Researcher: The target is the UPF0235 protein BJL95_14250 from Methylomonas: MSFCAWDGDVLVLNVLGTPSAKRDVIGKPKGAQLKISVTATPEDGKATDHMVRFLAREFGVTIKDIQVVFGQYHINKQLRIRMPKRLPPVVEAELAASASR

The starting binder is an antibody Fv: VH: EVQLVESGPALVKPTQTLTLTCSFSGFSLSSSDLIASWIRQPPGKALEWLALILYQNGKYYITYSSSLKTRLTISKDTSKSQVVLTMTNMDPVDTATYYCAREEEIKDTGSLIMDLWGRGTLVTVSS VL: QPVLTQPPSASGTPGQRVTISCSGSSSNFIINDISWYQQVPGTAPKLLIYGNNKRPSGVPDRFSGSKSATSASLAISGLQSEDEADYYCAAFLPGIPLHWVFGGGTKLTVL

Predicted starting complex, target first:
Amino acid sequence: MSFCAWDGDVLVLNVLGTPSAKRDVIGKPKGAQLKISVTATPEDGKATDHMVRFLAREFGVTIKDIQVVFGQYHINKQLRIRMPKRLPPVVEAELAASASR
Amino acid sequence: EVQLVESGPALVKPTQTLTLTCSFSGFSLSSSDLIASWIRQPPGKALEWLALILYQNGKYYITYSSSLKTRLTISKDTSKSQVVLTMTNMDPVDTATYYCAREEEIKDTGSLIMDLWGRGTLVTVSS
Amino acid sequence: QPVLTQPPSASGTPGQRVTISCSGSSSNFIINDISWYQQVPGTAPKLLIYGNNKRPSGVPDRFSGSKSATSASLAISGLQSEDEADYYCAAFLPGIPLHWVFGGGTKLTVL
């Protein structure tokens, strides 16, 4: 099971979040999830809001282009990213591997 | 107190389209986030999940059972506080009690639960 | 497709402890919580256990749940006649697309 896939022009990501980290990082896959660390604390969904801003920059979109489908208040999340202009290397590699299947 | 009530025809002929409504009372769909599903249960058989509609932060997410997705449409009618399921090309094997359920996201883990169910409505498909 | 497997039936006498299992593949259980639903004959299901082991308000503490890597269990202690019902485990799977899966259900008979 992959941590990401296309749904039309929308990239779908399953994420395992790590709040209160030393820096914002798109990490390695863990099973069917991509590990993503953020510096923000987890209180009141602040880590998720921070993660959305971080990912908007990394994927070359605005925060309005990212939907949190579930997981606003906890570490397990699914995100939908509309028409990303850039793909992080780990995402690009996973999509290439899935296309050969 | 929130309550859900399913309504629709008790009898449908094969090939017809079924439309079911789930009415919410004590809860405004226009001002609130919502996650809801439809589930069916053929007589004497197991529960089968059909469709989910999620409305959060002004955005929709809709998903269907993979085996039935070409026959199902779920939507929200905010003005009537209803969630609507349409199922095309009905067949006698689709005879079941149809339930709607409200879902909640668990803050601790992020999983979803069906914390409130309607009483169900029996739909019989026969010629 | 992921499958949650339950025994089709279980039984016990009043006062006994009964367990109902729910087995799945490790991919069903790694990142997901199991919930349990009770369906008294002729009625709608109701939430009995969520988050593997938590009870909603109004559910007696004689109902408890547990989970391991590949299985979950519902336990009913102090079995009562009103516990005679069908019991379903379920998981919300964060796949692409998102979906629910129910177990096949367990009919509990109180002897």

Where does it sit?

Modeller: Mostly along the target strand from I66 to F70, the loop after it, and neighbouring strands carrying N14, Q78 and R80. CDR-H2 hydrogen-bonds to the first strand, CDR-H3 meets the loop, and CDR-L3 stretches from F70 to A5. All structures and outcomes here are computed, not measured. Numbering is sequential along each chain; binder residues are marked VH or VL, and unmarked ones are the target's.

Researcher: Is VL P97->R a stronger binder, a weaker one, or no different?

Modeller: Stronger, in the prediction. Proline has no steady contact, whereas arginine forms a salt bridge with D7, which probably outweighs the like charge of nearby R80. VL I96 gains a backbone hydrogen bond to R80, though CDR-L3 gives up contacts with V12, N14 and Q78. This becomes the best design so far, the base and comparison for each new mutant until it is beaten.

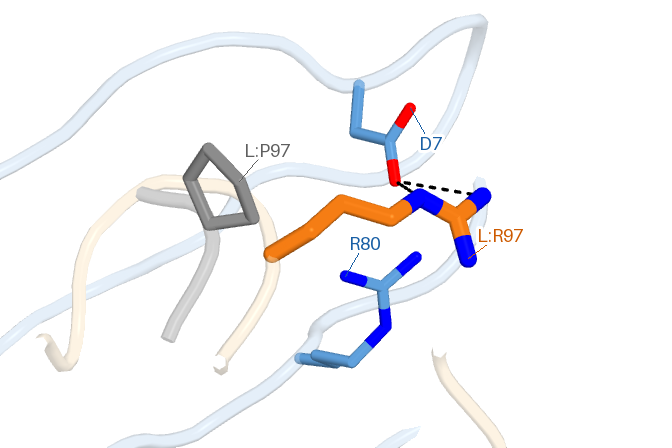
VL P97->R beside D7 and R80, with the old side chain gray, the new one orange and target residues blue. In every panel, a dashed line is a polar contact in that particular model; a bond that most other predictions lack is treated as absent in the text.

Researcher: Does VH D108->E + T109->P + G110->S gain binding?

Modeller: No, it is predicted to lose binding. VH S110 packs against H74 and hydrogen-bonds to the N76 backbone, but VH P109 lacks threonine's backbone bond to N76, and VH E108 finds no steady partner. Proline may constrain CDR-H3 awkwardly, though the changes cannot be separated.

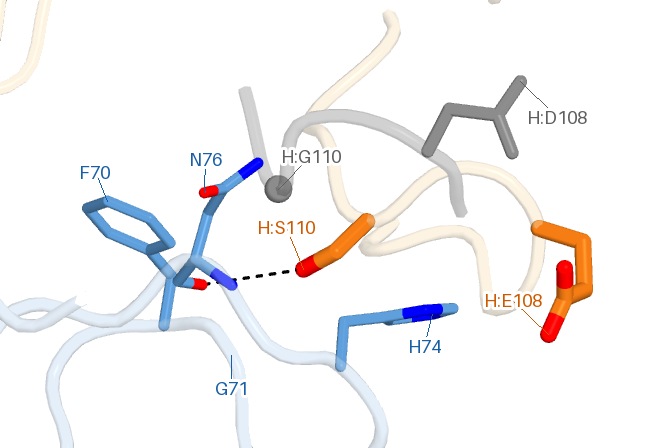
VH G110->S and D108->E with F70, G71, H74 and N76.

Researcher: Is VL P94->L likely to harm binding?

Modeller: No, a large benefit is predicted, and it is carried forward. Both residues pack against F70, but the backbone hydrogen bond switches from Q78 to N14, and VL L98 trades F70 for Q78. Leucine plausibly frees the loop to settle better while keeping a nonpolar surface against the aromatic ring.

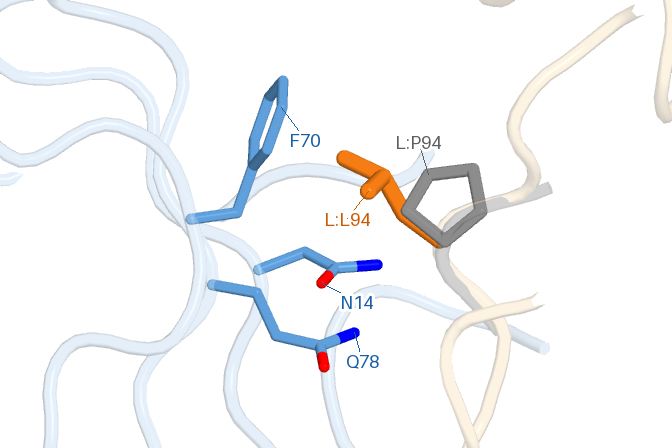
VL P94->L with N14, F70 and Q78.

Researcher: Which way does VL I96->S push binding?

Modeller: Sharply downward, as modelled. Isoleucine packs against A5 and D7, and its backbone bonds to R80; serine only grazes M1, V12 and Q78. New contacts elsewhere, with Y73 and N76, do not compensate. Serine seems too small and polar to anchor the loop here.

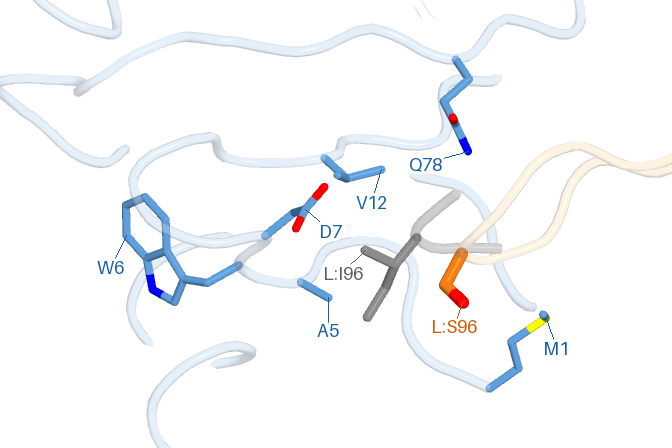
VL I96->S with M1, A5, W6, D7, V12 and Q78.

Researcher: Can VL L98->H out-bind the best design so far?

Modeller: No, it is expected to fall far short. Histidine keeps leucine's packing on V69 and Q78, adds F70 and hydrogen-bonds to Q78, but VL L94 loses its bond to N14. A polar ring may fit this largely nonpolar spot poorly despite touching more.

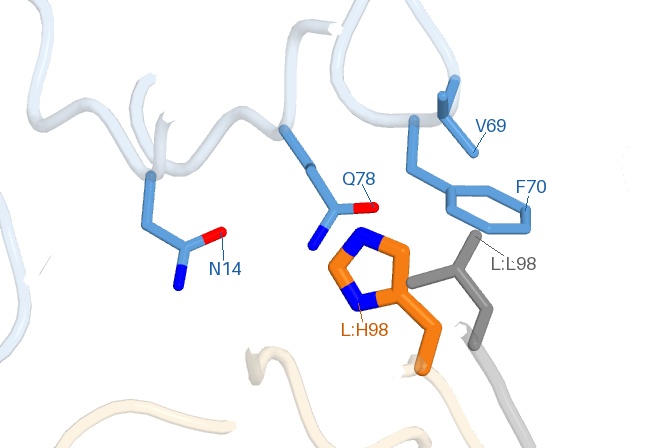
VL L98->H with N14, V69, F70 and Q78.

Researcher: Stronger, weaker or unchanged for VH E105->Y + VH G110->P + VL L98->G?

Modeller: Much weaker, by prediction. VH Y105 still packs against F70 but bonds to the backbone of V69 instead of G71, and VH P110 reaches N76. VL G98 loses leucine's packing, and the VL L94 bond to N14 goes too. That fits a need for leucine at VL 98, without isolating it.

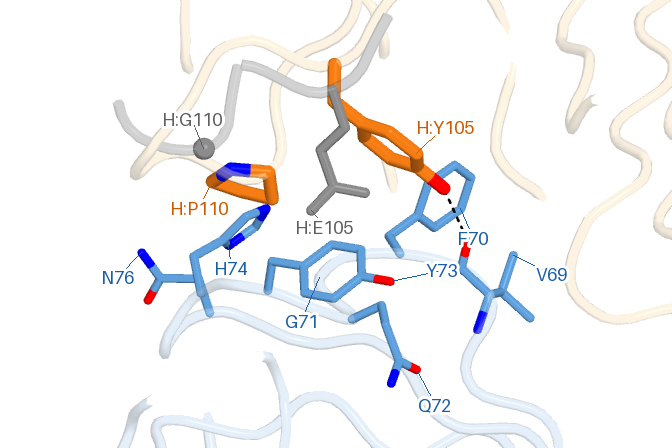
VH E105->Y and G110->P with V69, F70, G71, Q72, Y73, H74 and N76.

Researcher: Does VH T109->S count as a gain of binding?

Modeller: No, computed binding is about the same, so threonine stays. By now it only brushes H74, while serine makes a backbone hydrogen bond to that residue. Apparently neither this bond nor threonine's methyl group matters much.

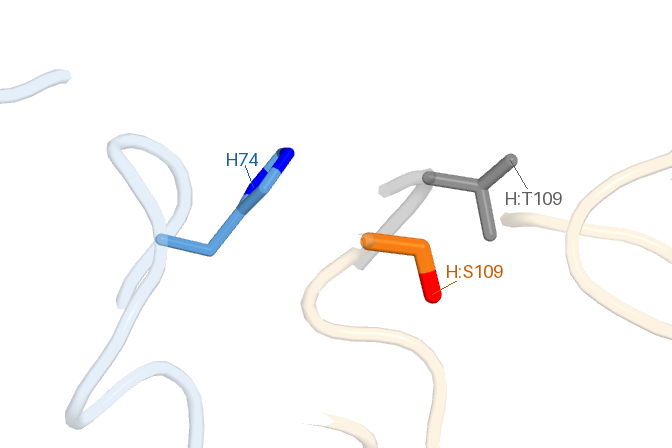
VH T109->S beside H74.

Researcher: Would VH K107->R be harmful?

Modeller: No, it is predicted to be neutral, and lysine stays. Both long, positive side chains lie against Y73, so they probably do the same job on its ring.

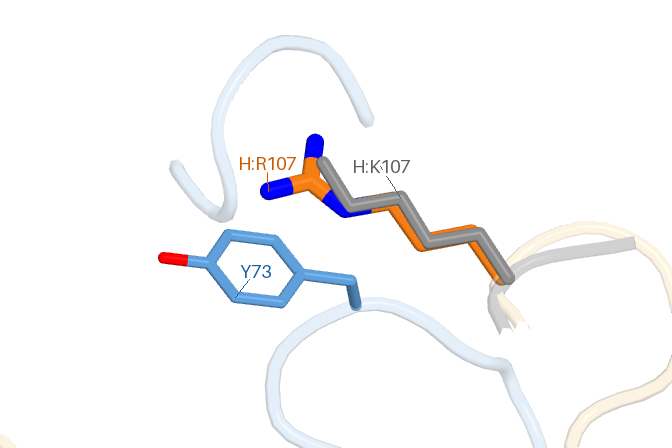
VH K107->R beside Y73.

Researcher: In which direction does VL G95->R move binding?

Modeller: Steeply down, in the prediction. Arginine keeps the backbone bond to Q78 and packs against M1, but neighbouring VL L94 loses its bond to N14. The loop may need glycine's small size or unusual backbone freedom.

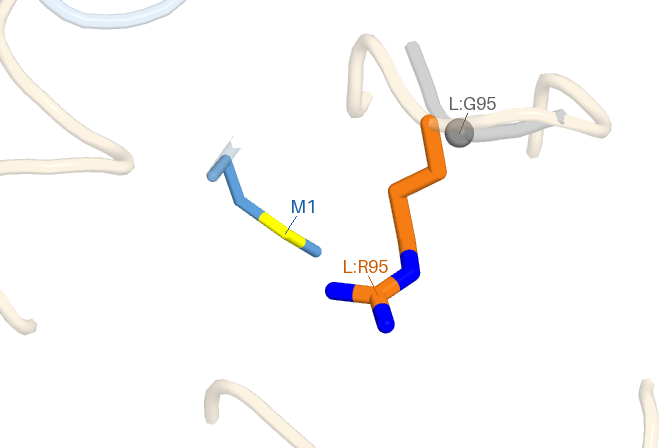
VL G95->R beside M1.

Researcher: Can VH L54->A + VH G110->P + VL R97->E beat the best design so far?

Modeller: No, its modelled binding falls short. VH 54 hardly meets V69 either way, and VH P110 gains Q33 and N76. VL E97 forfeits the D7 salt bridge, a plausible cost, since acidic side chains repel each other. VH K107 also leaves Y73, VL F92 leaves F70 and VL L94 leaves N14, so the cause is uncertain.

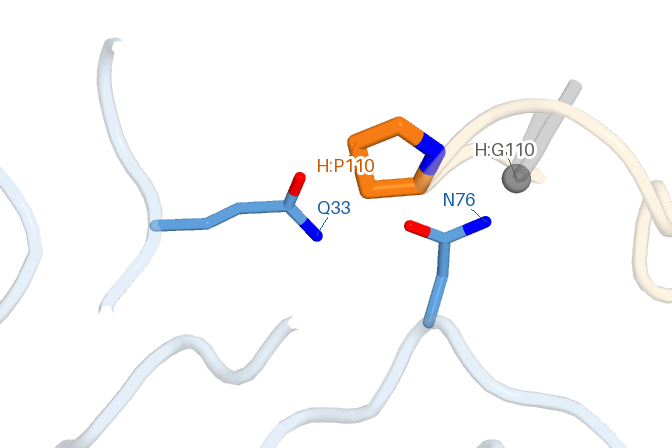
VH G110->P with Q33 and N76, the old binder laid onto the new pose.

Researcher: Is VH G110->L + VL F92->L + VL R97->Y stronger, weaker or the same?

Modeller: Predicted to be weaker. Where glycine barely reaches the target, VH L110 packs against N14, Q33, F70, N76 and K77. However, VL L92 loses F70, VL Y97 loses D7, and the backbone bonds from VL L94 and G95 disappear. The added CDR-H3 packing seems not to repay those CDR-L3 losses.

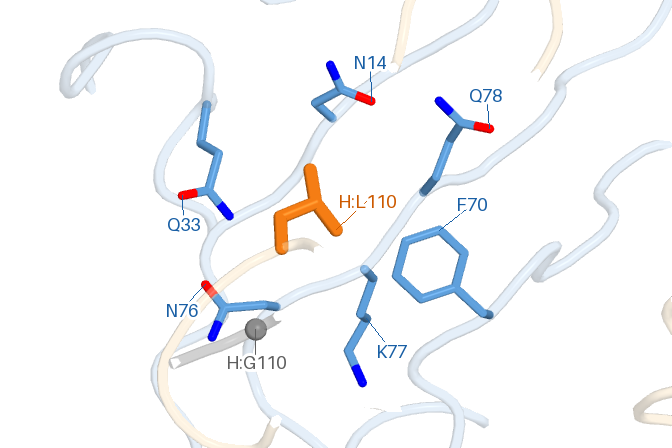
VH G110->L with N14, Q33, F70, N76, K77 and Q78, the old binder laid onto the new pose.

Researcher: Is VH Y60->F a gain-of-binding change?

Modeller: No, it is expected to be neutral, and tyrosine stays. Both residues bond to Q67 through their backbone, which suggests the hydroxyl is dispensable.

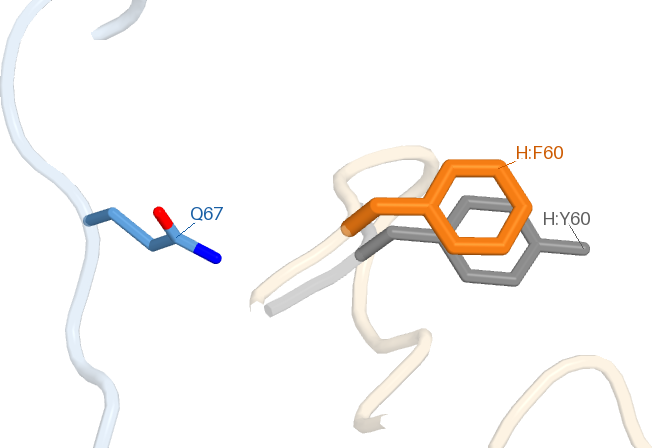
VH Y60->F beside Q67.

Researcher: Is VH Y61->W likely to hurt?

Modeller: Yes, the predicted harm is large. Tyrosine packs against V69 and R80. The tryptophan mutant cannot be placed with confidence, so its contacts explain nothing; crowding by the larger ring is only a guess.

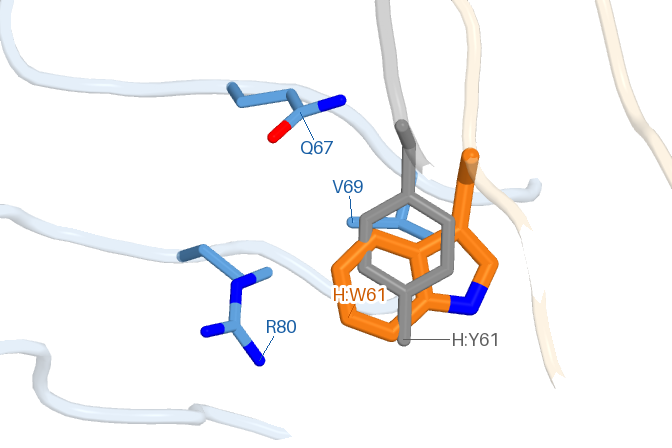
VH Y61->W with Q67, V69 and R80.

Researcher: Which way does VH K107->R + VL N32->P + VL D33->G take binding?

Modeller: Upward, as computed, and all three changes are kept. VL P32 packs against F70, where asparagine has no steady contact. VL 33 has none before or after, and VH R107 stays on Y73. Since the arginine is neutral alone, the gain probably comes from the CDR-L1 pair, perhaps through proline's nonpolar ring meeting F70.

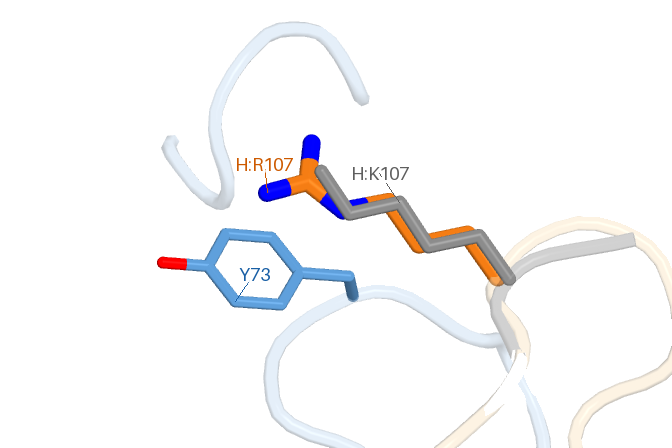
VH K107->R with target residue Y73.

Researcher: Can VL L94->S + G95->S + I96->P out-bind the best design so far?

Modeller: No, it is predicted to fall far behind. VL S94 hydrogen-bonds to Q78 but loses N14 and F70, VL S95 loses the Q78 bond, and VL P96 packs against D7 and V12 without bonding to R80. VL P32 and F92 also leave F70. The loop's fit appears disrupted, though no single change can be blamed.

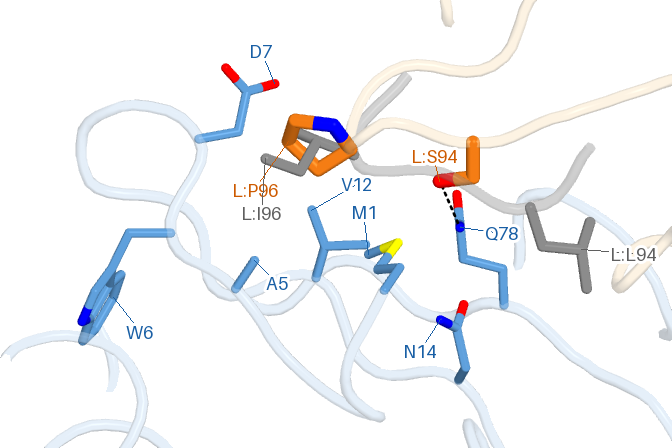
VL I96->P and L94->S with M1, A5, W6, D7, V12, N14 and Q78.

Researcher: Which design is best overall?

Modeller: The one carrying VH K107->R and VL N32->P + D33->G + P94->L + P97->R. It has a confidently modelled interface and is predicted to bind far better than the start: VH: EVQLVESGPALVKPTQTLTLTCSFSGFSLSSSDLIASWIRQPPGKALEWLALILYQNGKYYITYSSSLKTRLTISKDTSKSQVVLTMTNMDPVDTATYYCAREEEIRDTGSLIMDLWGRGTLVTVSS VL: QPVLTQPPSASGTPGQRVTISCSGSSSNFIIPGISWYQQVPGTAPKLLIYGNNKRPSGVPDRFSGSKSATSASLAISGLQSEDEADYYCAAFLLGIRLHWVFGGGTKLTVL

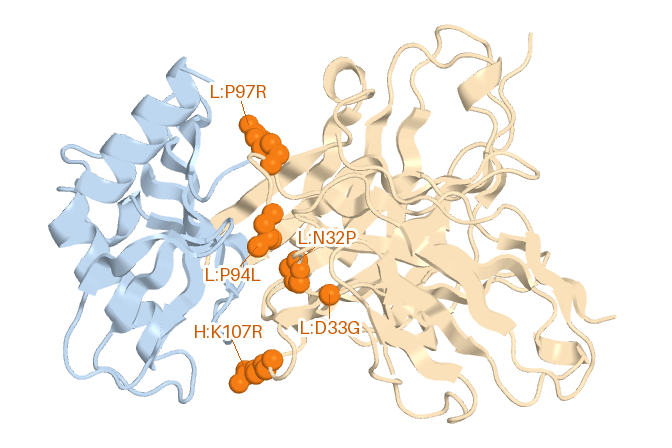
The whole final complex, with the target pale blue, the binder pale orange and side chains that differ from the start as orange spheres.

Researcher: What does this target want from a binder?

Modeller: The predictions favor nonpolar packing around F70, from VL P32, F92 and L94, and a CDR-L3 backbone that bonds to N14, Q78 and R80. In that loop they favor glycine at VL 95, isoleucine at VL 96 against A5, arginine at VL 97 facing D7, and leucine at VL 98 against V69.

Among VH residues, they favor tyrosine at VH 61 against V69 and R80. VH K59 and E105 supply hydrogen bonds to the target backbone, though neither is changed alone. VH 60 accepts tyrosine or phenylalanine, VH 107 lysine or arginine, and VH 109 threonine or serine.

The predictions argue against bulk at VL 95, serine at VL 96, histidine at VL 98 and tryptophan at VH 61, and against adding contacts at the expense of the CDR-L3 fit.